Designing a nanobody against a bacterial nucleotidyltransferase domain protein

Target: MSDGKFGLSEKLLKSMEDIFKLKPQVERVLIYGSRAKGNYSKGSDIDITIVAPEMNFSEYLRLYSMLEDLEIPYRLDVTKYEMLEDNIKEHIKRVGQEIYNRERS

Starting nanobody, numbered sequentially along the chain like the target: QVQLVESGGGPVEAGGSLRLSCAASGRTSSIRVMAWFRQAPGKEREFLSVLFWKSGLTSIADSVKGRFTMSRDPAKITVYLQMNGLKPEDTAVYYCAASPRVRHFFSRNYEEILDWGQGTQVTVSS

The predicted pose of the binder on its target:
Amino acid sequence: MSDGKFGLSEKLLKSMEDIFKLKPQVERVLIYGSRAKGNYSKGSDIDITIVAPEMNFSEYLRLYSMLEDLEIPYRLDVTKYEMLEDNIKEHIKRVGQEIYNRERS
Amino acid sequence: QVQLVESGGGPVEAGGSLRLSCAASGRTSSIRVMAWFRQAPGKEREFLSVLFWKSGLTSIADSVKGRFTMSRDPAKITVYLQMNGLKPEDTAVYYCAASPRVRHFFSRNYEEILDWGQGTQVTVSS
């Protein structure tokens, strides 16, 4: 099944999950943008947000770089939820879909 | 190739303000991250702030939080560093940097792989 949820392969989603698990400060990860809404095109960006209130900025940047190392064939945009403006947080609450939860993995 | 040009540096009295600009040109569509660094005489290059181009999300180093603010003009592929309450210890060459990847910031040779501007001198007199 090459195109699993959000138009991303199960292998890629699993690889990302394995990276999230390496950072115990990561509580949740949500995908948003076109892939979450289902209106993406071939080559659409991967927009994800990391919910990690105990993670400092340096650790967030390190996590981001680890995800980039997966050689993902799409643009990867990783935000830190706690740094987002309230209107963006509300957008993610409305359209975002969880791809990782520390307590269920 | 990306070219970065800083401007807005110069002499300023303690307590004063300056606004630095960094304009990008060339293959700017590859830029994901822009950042400000500074280097004081005899010291290592110091990270100051970062802006993620797509989200507009910024972060400022603790050493200058509350005094420095990073922002952008999306129409011009230009970033700014607003510096308020300047102190003599802020005297340094200020550099703009850009990268297509966050991982480049963690490379041992980051100074060789990031795109850099020429730097602009800020001199704060007491």

All structures here are computer models of the complex, and all outcomes are predictions drawn from them.

Q: How does the binder fare with K54N/S55G/S59P in CDR2?

A: It ranks worse than the starting sequence, which stays as the working design. The binder's Lys54 forms salt bridges with the target's Asp45, Asp47 and Asp77, its Ser55 grazes target Thr79, and its Ser59 rests against target Phe57. Neutral asparagine cannot form those bridges, while glycine and proline change the backbone's flexibility. No reliable pose emerges to show which matters most.

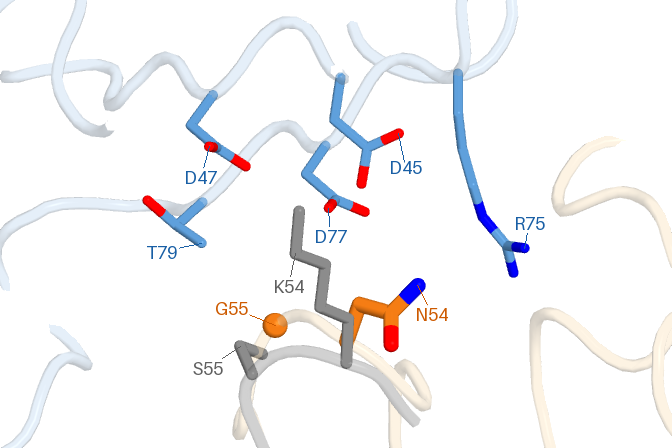
K54N and S55G near target Asp45, Asp47, Asp77 and Thr79, with old side chains gray, new ones orange and target residues blue. Each close-up shows one of several predicted models, with close polar atoms joined by dashes; only those that persist from model to model count as bonds in the text.

Q: What happens with F52K/R101G, in CDR2 and CDR3?

A: This design comes out far behind in the prediction and is dropped. The binder's Phe52 lies against a hydrophobic helical patch of target Phe57, Tyr60, Leu61 and Tyr64, probably a poor home for lysine's charge. Glycine also removes the binder's Arg101 side chain, which hydrogen-bonds to the backbone of target Glu68. The new pose is uncertain, and either replacement could be responsible.

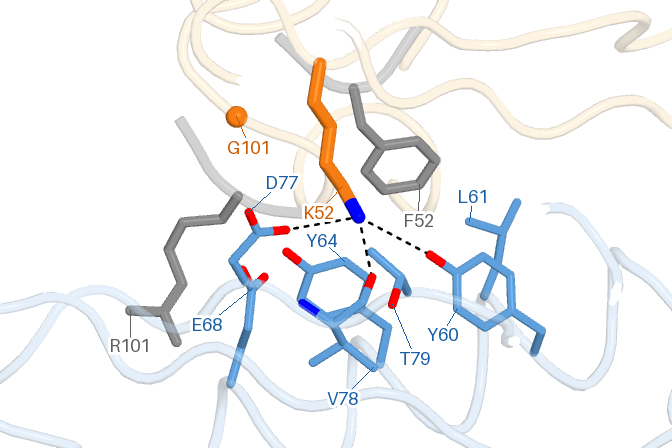
F52K and R101G with target Tyr60, Leu61, Tyr64 and Glu68.

Q: What does T58S do in CDR2?

A: The ranking is about the same, so the threonine stays. The binder's Thr58 only brushes target Met83, and serine just brushes Met83 and Phe57. Its Arg101 stops packing against target Glu68, at no apparent cost. The missing methyl group seems to contribute little.

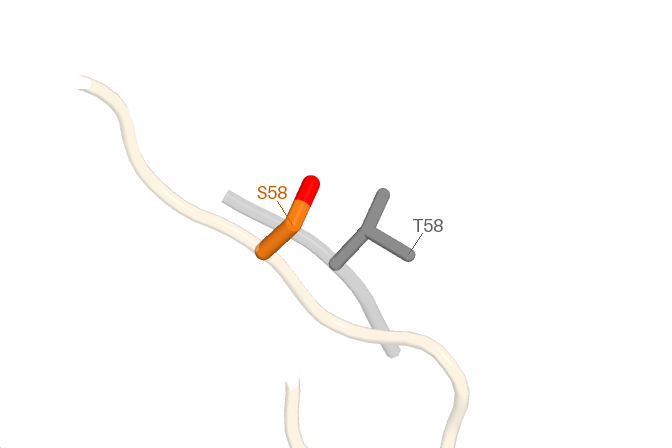
T58S, with no target residue close enough to be drawn.

Q: How does F52Y/F106W, in CDR2 and CDR3, compare?

A: It ranks far worse and is set aside. The binder's Phe52 occupies the hydrophobic patch, and its Phe106 leans on target Leu61, Arg62 and Ser65. Tyrosine adds a hydroxyl and tryptophan a larger ring system. These sites may lack room for them, but without a dependable pose that remains a guess.

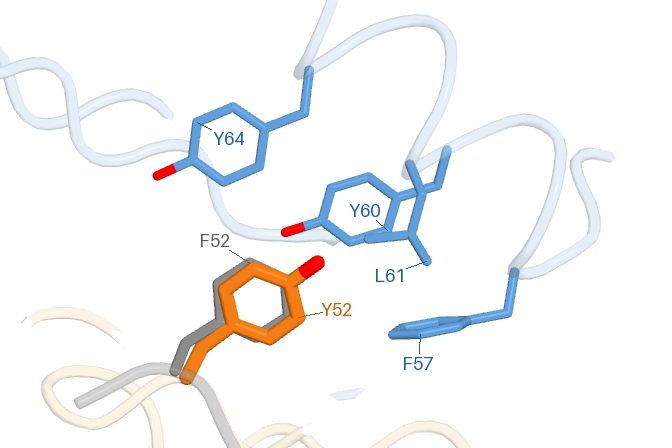
F52Y beside target Phe57, Tyr60, Leu61 and Tyr64.

Q: What is the effect of K54E in CDR2?

A: It is predicted to destabilize the complex greatly, and lysine stays. The model finds no convincing placement for this binder. The likely cause is charge reversal: glutamate would repel the target's Asp45, Asp47 and Asp77, which lysine attracts.

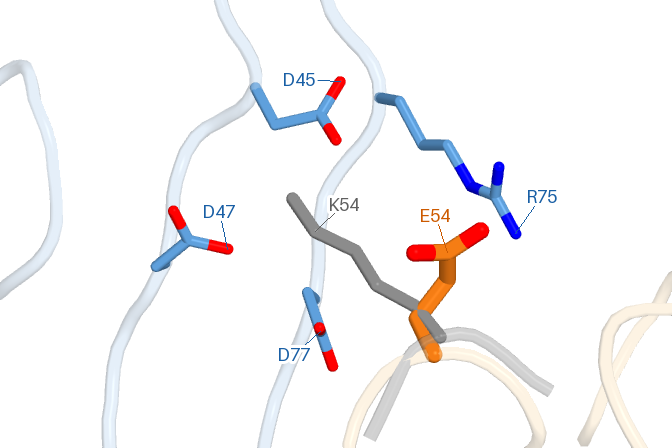
K54E with target Asp45, Asp47, Arg75 and Asp77.

Q: Where does F52Y/P100D/R101S, spanning CDR2 and CDR3, land?

A: Far behind in the prediction, so nothing is kept. The binder's Pro100 only skims target Glu68, but aspartate there would bring like charges together, just as serine removes the favorable charge of binder Arg101. Tyrosine again alters the ring in the hydrophobic patch. The pose is unreliable, and these effects cannot be separated.

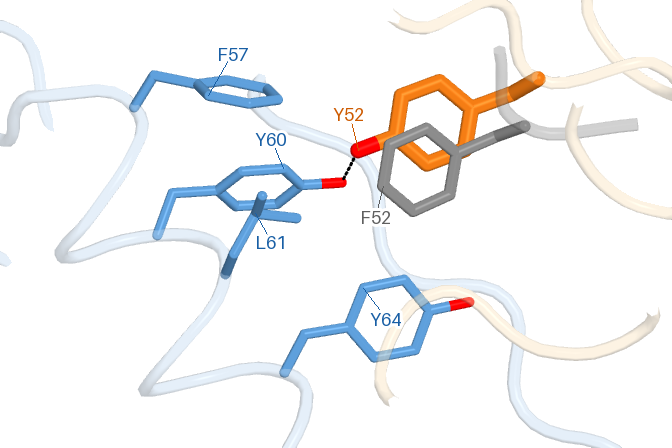
F52Y among target Phe57, Tyr60, Leu61 and Tyr64.

Q: What about R32W/K54H/F106W, with a replacement in each CDR?

A: The design ranks far worse and is discarded. The binder's Arg32 packs against target Arg75 despite their like charges, and tryptophan swaps that charge for bulk. Mostly neutral histidine is probably a weak substitute for binder Lys54 among the target's aspartates, and position 106 again grows larger. No trustworthy pose distinguishes these possibilities.

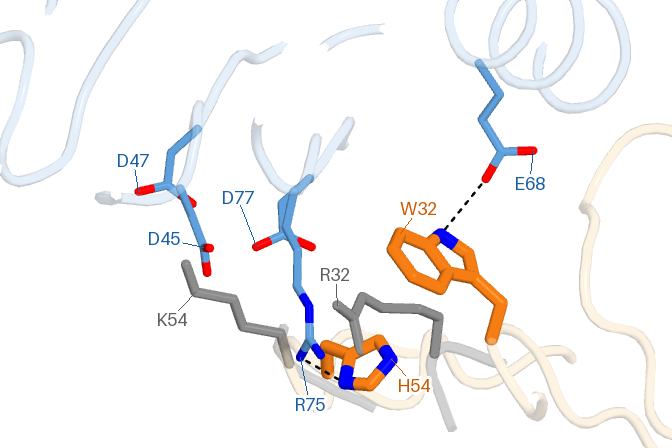
R32W and K54H near target Asp45, Asp47, Glu68, Arg75 and Asp77.

Q: How does F106L in CDR3 fare?

A: It comes out ahead in the prediction and becomes the working design. The binder's Phe106 touches target Leu61, Arg62 and Ser65, whereas leucine packs only on Leu61. Its Arg101 also loses its packing on target Glu68. Lost contacts do not explain a gain, though a smaller hydrophobic side chain may sit more comfortably against this helix.

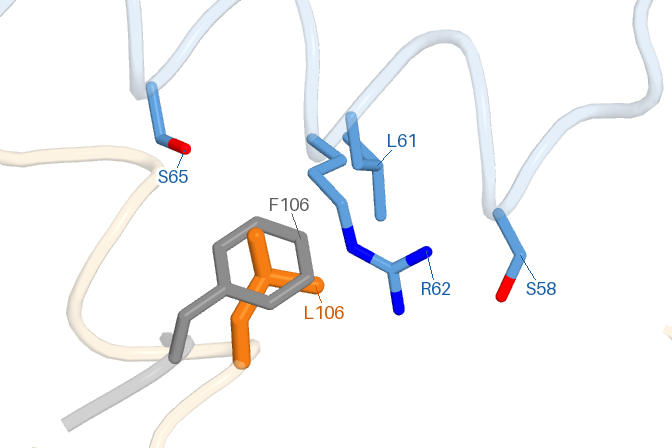
F106L beside target Leu61, Arg62 and Ser65.

Q: What does K54N/S55H/L57W do to CDR2?

A: It ranks worse than the working design and is not kept. The binder's Trp57 reaches target Tyr60 and Leu84, beyond the Thr79 and Met83 that leucine touches. Its His55 hydrogen-bonds to target Asp77 and packs on Thr79. Its Asn54, however, only grazes target Arg75 and Asp77, and the salt bridges are gone. That loss plausibly outweighs the added contacts, although no replacement is isolated here.

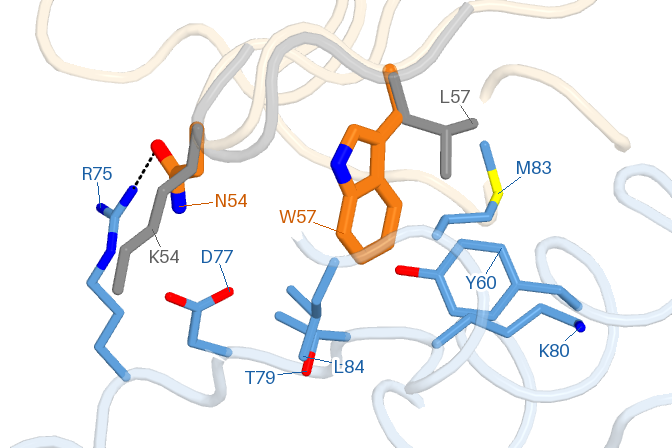
L57W and K54N near target Tyr60, Asp77, Thr79, Met83 and Leu84, with the old binder laid onto the new pose.

Q: How does R103K in CDR3 compare?

A: The prediction is essentially level, and arginine is retained. Like the binder's Arg103, lysine packs on target Ser65, forms a salt bridge with Asp69 and hydrogen-bonds through its backbone to Glu68. Either long, positive side chain appears to serve.

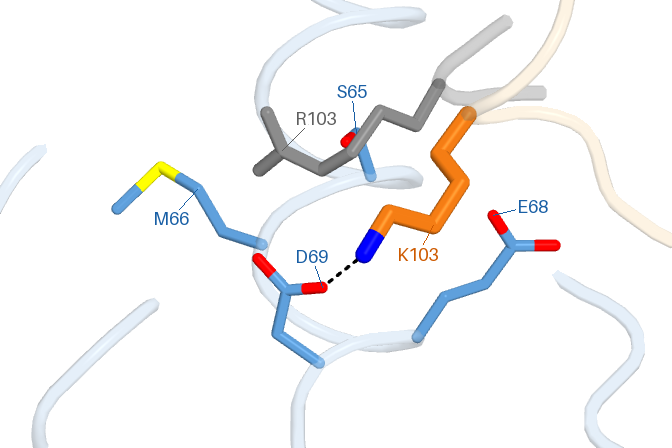
R103K with target Ser65, Glu68 and Asp69.

Q: What happens with R32I/R108E, in CDR1 and CDR3?

A: The pair is predicted to stabilize the complex greatly and joins the working design. Beforehand, the binder's Arg32 forms a salt bridge with target Glu68 and a hydrogen bond to the backbone of Leu76, but sits close to positive Arg75. Isoleucine gives up those bonds and packs on Arg75, while the backbone of binder Ile31 gains a hydrogen bond to it. Relief of repulsion is a reasonable explanation. Binder position 108 has no lasting target contact before or after, yet its charge reversal may also contribute.

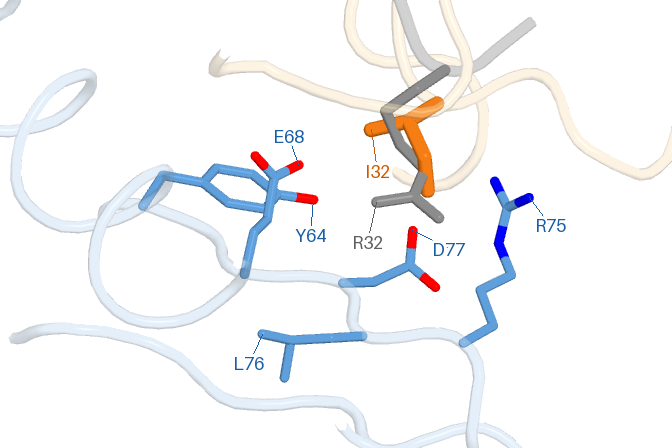
R32I with target Tyr64, Glu68, Arg75 and Leu76.

Q: Where does S30F/L57V/S59Y, across CDR1 and CDR2, land?

A: It ranks better, and all three replacements are carried forward. The binder's Val57 touches target Met83 and Leu84, where leucine now reaches only Met83. Its Tyr59 meets target Phe57 as serine does, but offers a broad aromatic face. Binder position 30 only skims target Arg75 either way. Better hydrophobic packing by CDR2 is a plausible source of the gain.

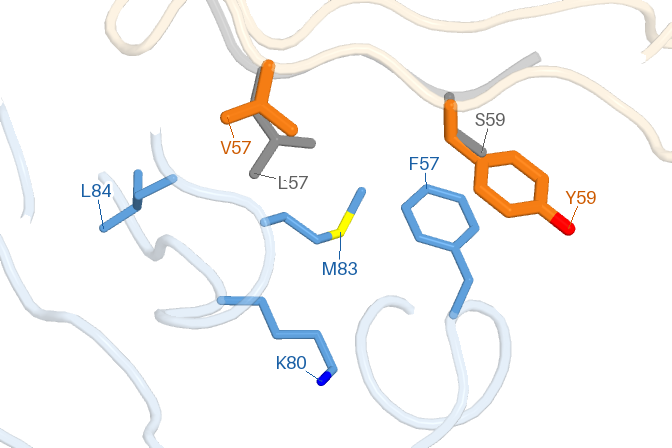
L57V and S59Y near target Phe57, Met83 and Leu84.

Q: What is the effect of S55G in CDR2?

A: It falls far behind in the prediction, so serine stays. The binder's Ser55 only brushes target Thr79 and Leu84, and glycine brushes Ile88 instead. Its Ile32 also stops packing on target Arg75. These small shifts hardly explain so large a drop; glycine may loosen the loop that presents binder Phe52 and Lys54.

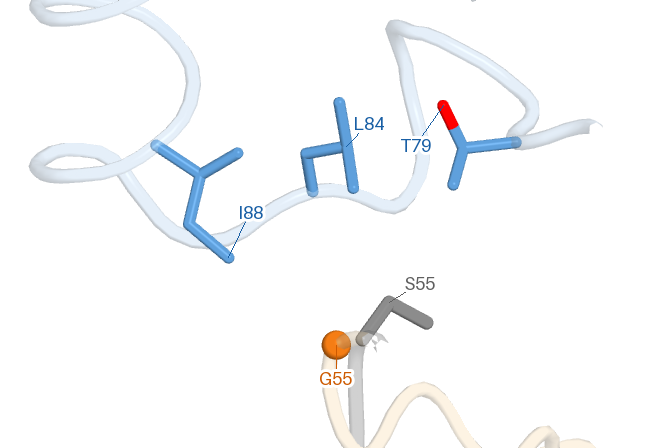
S55G with target Thr79, Leu84 and Ile88.

Q: How does R103L in CDR3 fare?

A: It is predicted to destabilize the complex sharply and is not adopted. Leucine keeps the packing on target Ser65 and the backbone hydrogen bond to Glu68, but loses the salt bridge to Asp69. Binder Arg101 gains a hydrogen bond to the Glu68 backbone without making up the difference. Since lysine is tolerated, the site appears to favor a long, polar side chain able to pair with Asp69.

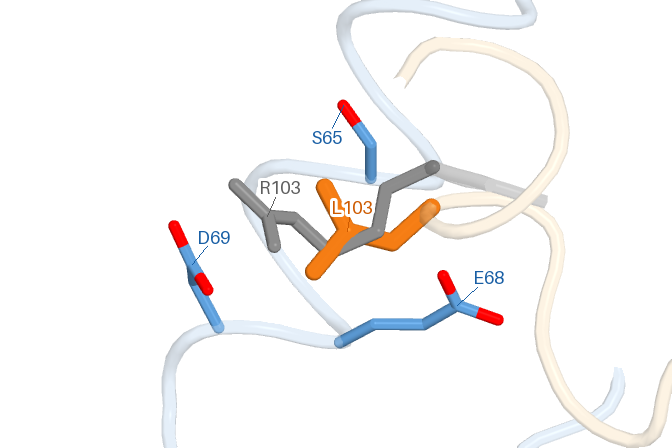
R103L beside target Ser65, Glu68 and Asp69.

Q: What does Y59E do in CDR2?

A: The design ranks worse, and tyrosine remains. Glutamate still touches target Phe57, but it presumably suits that nonpolar ring less well, offering a charge in place of an aromatic surface.

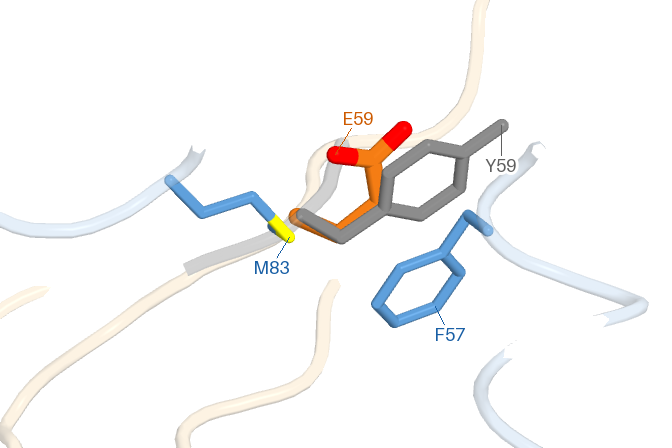
Y59E near target Phe57 and Met83.

Q: What about F30S, which restores the starting residue in CDR1?

A: The ranking hardly moves, and the working design keeps Phe30. Both side chains only graze target Arg75. This suggests that the earlier gain from S30F/L57V/S59Y comes from one or both CDR2 replacements.

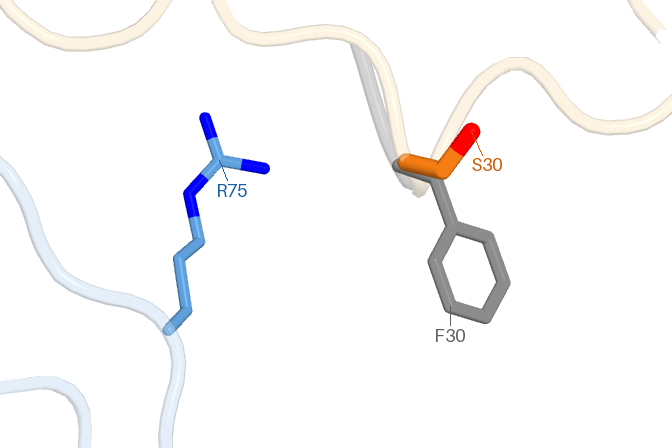
F30S beside target Arg75.

Q: How does Y59W in CDR2 compare?

A: It comes out about even in the prediction, so tyrosine stays. Tryptophan packs on target Phe57 just as tyrosine does. Together with the glutamate result, this suggests that an aromatic face suits the position and that extra size adds little.

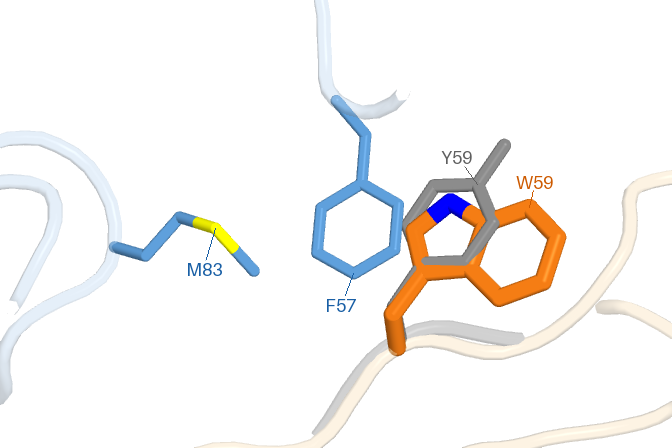
Y59W with target Phe57 and Met83.

Q: What happens with S29T/S55I/R103E, with a replacement in each CDR?

A: It ranks worse and is left aside. The binder's Thr29 keeps serine's backbone hydrogen bond to target Arg75, and its Ile55 only brushes target Tyr32, Thr79, Leu84 and Ile88. Its Glu103 keeps the Ser65 and Glu68 contacts but loses the salt bridge to target Asp69, the likeliest cost. The drop is smaller than with leucine there, so charge alone may not explain this position, or the other replacements may partly compensate.

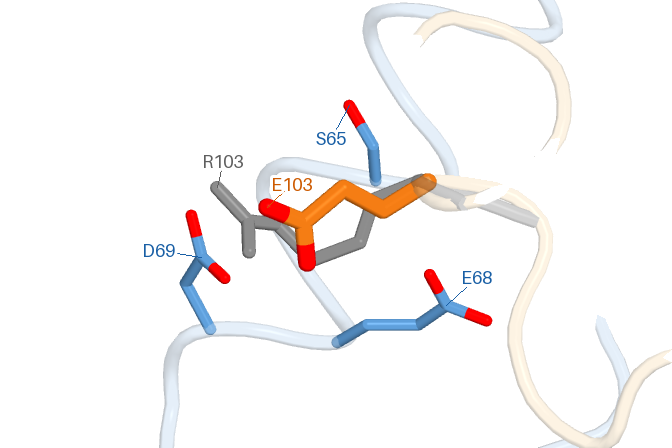
R103E with target Ser65, Glu68 and Asp69.

The best design overall carries S30F/R32I/L57V/S59Y/F106L/R108E. It ranks far better than the start, and its interface is modelled with confidence.

Final sequence: QVQLVESGGGPVEAGGSLRLSCAASGRTSFIIVMAWFRQAPGKEREFLSVLFWKSGVTYIADSVKGRFTMSRDPAKITVYLQMNGLKPEDTAVYYCAASPRVRHFLSENYEEILDWGQGTQVTVSS

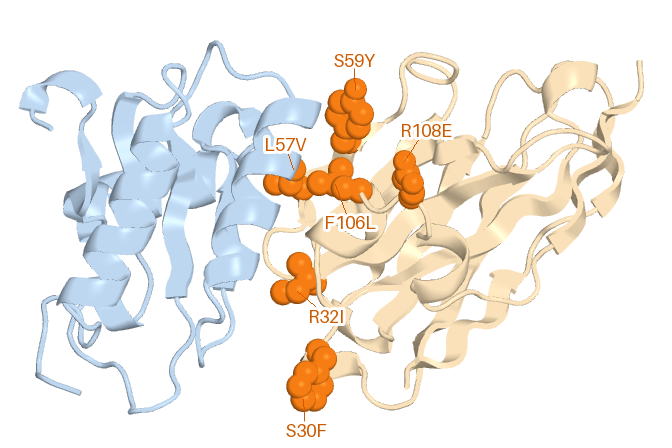
The final complex, with the target pale blue, the binder pale orange and side chains that differ from the start as orange spheres.

The predictions favor a hydrophobic center against the target's helical patch of Phe57, Tyr60, Leu61 and Tyr64. Binder Phe52 spans it, supported by Val50, Val102, an aromatic residue at 59 and leucine in preference to phenylalanine at 106. Nearby, binder Val57 covers target Met83 and Leu84.

Around that center, they favor positive side chains facing the target's acids: binder Lys54 at Asp45, Asp47 and Asp77, and arginine or lysine at 103 by Asp69. Binder Arg101 also pairs with Asp69 in the final model, while the backbones of binder residues 102 and 103 hydrogen-bond to target Glu68. Target Arg75 takes backbone hydrogen bonds from binder Ser29 and Ile31 and appears to prefer an uncharged neighbor such as Ile32, though that replacement is only tested alongside R108E. Binder positions 30 and 58 tolerate serine.

The predictions disfavor glutamate at binder positions 54 and 59, leucine at 103, and glycine at 55 despite its light contact. Designs that replace Phe52 or Arg101, or put tryptophan at 106, also rank far worse, although each includes other replacements.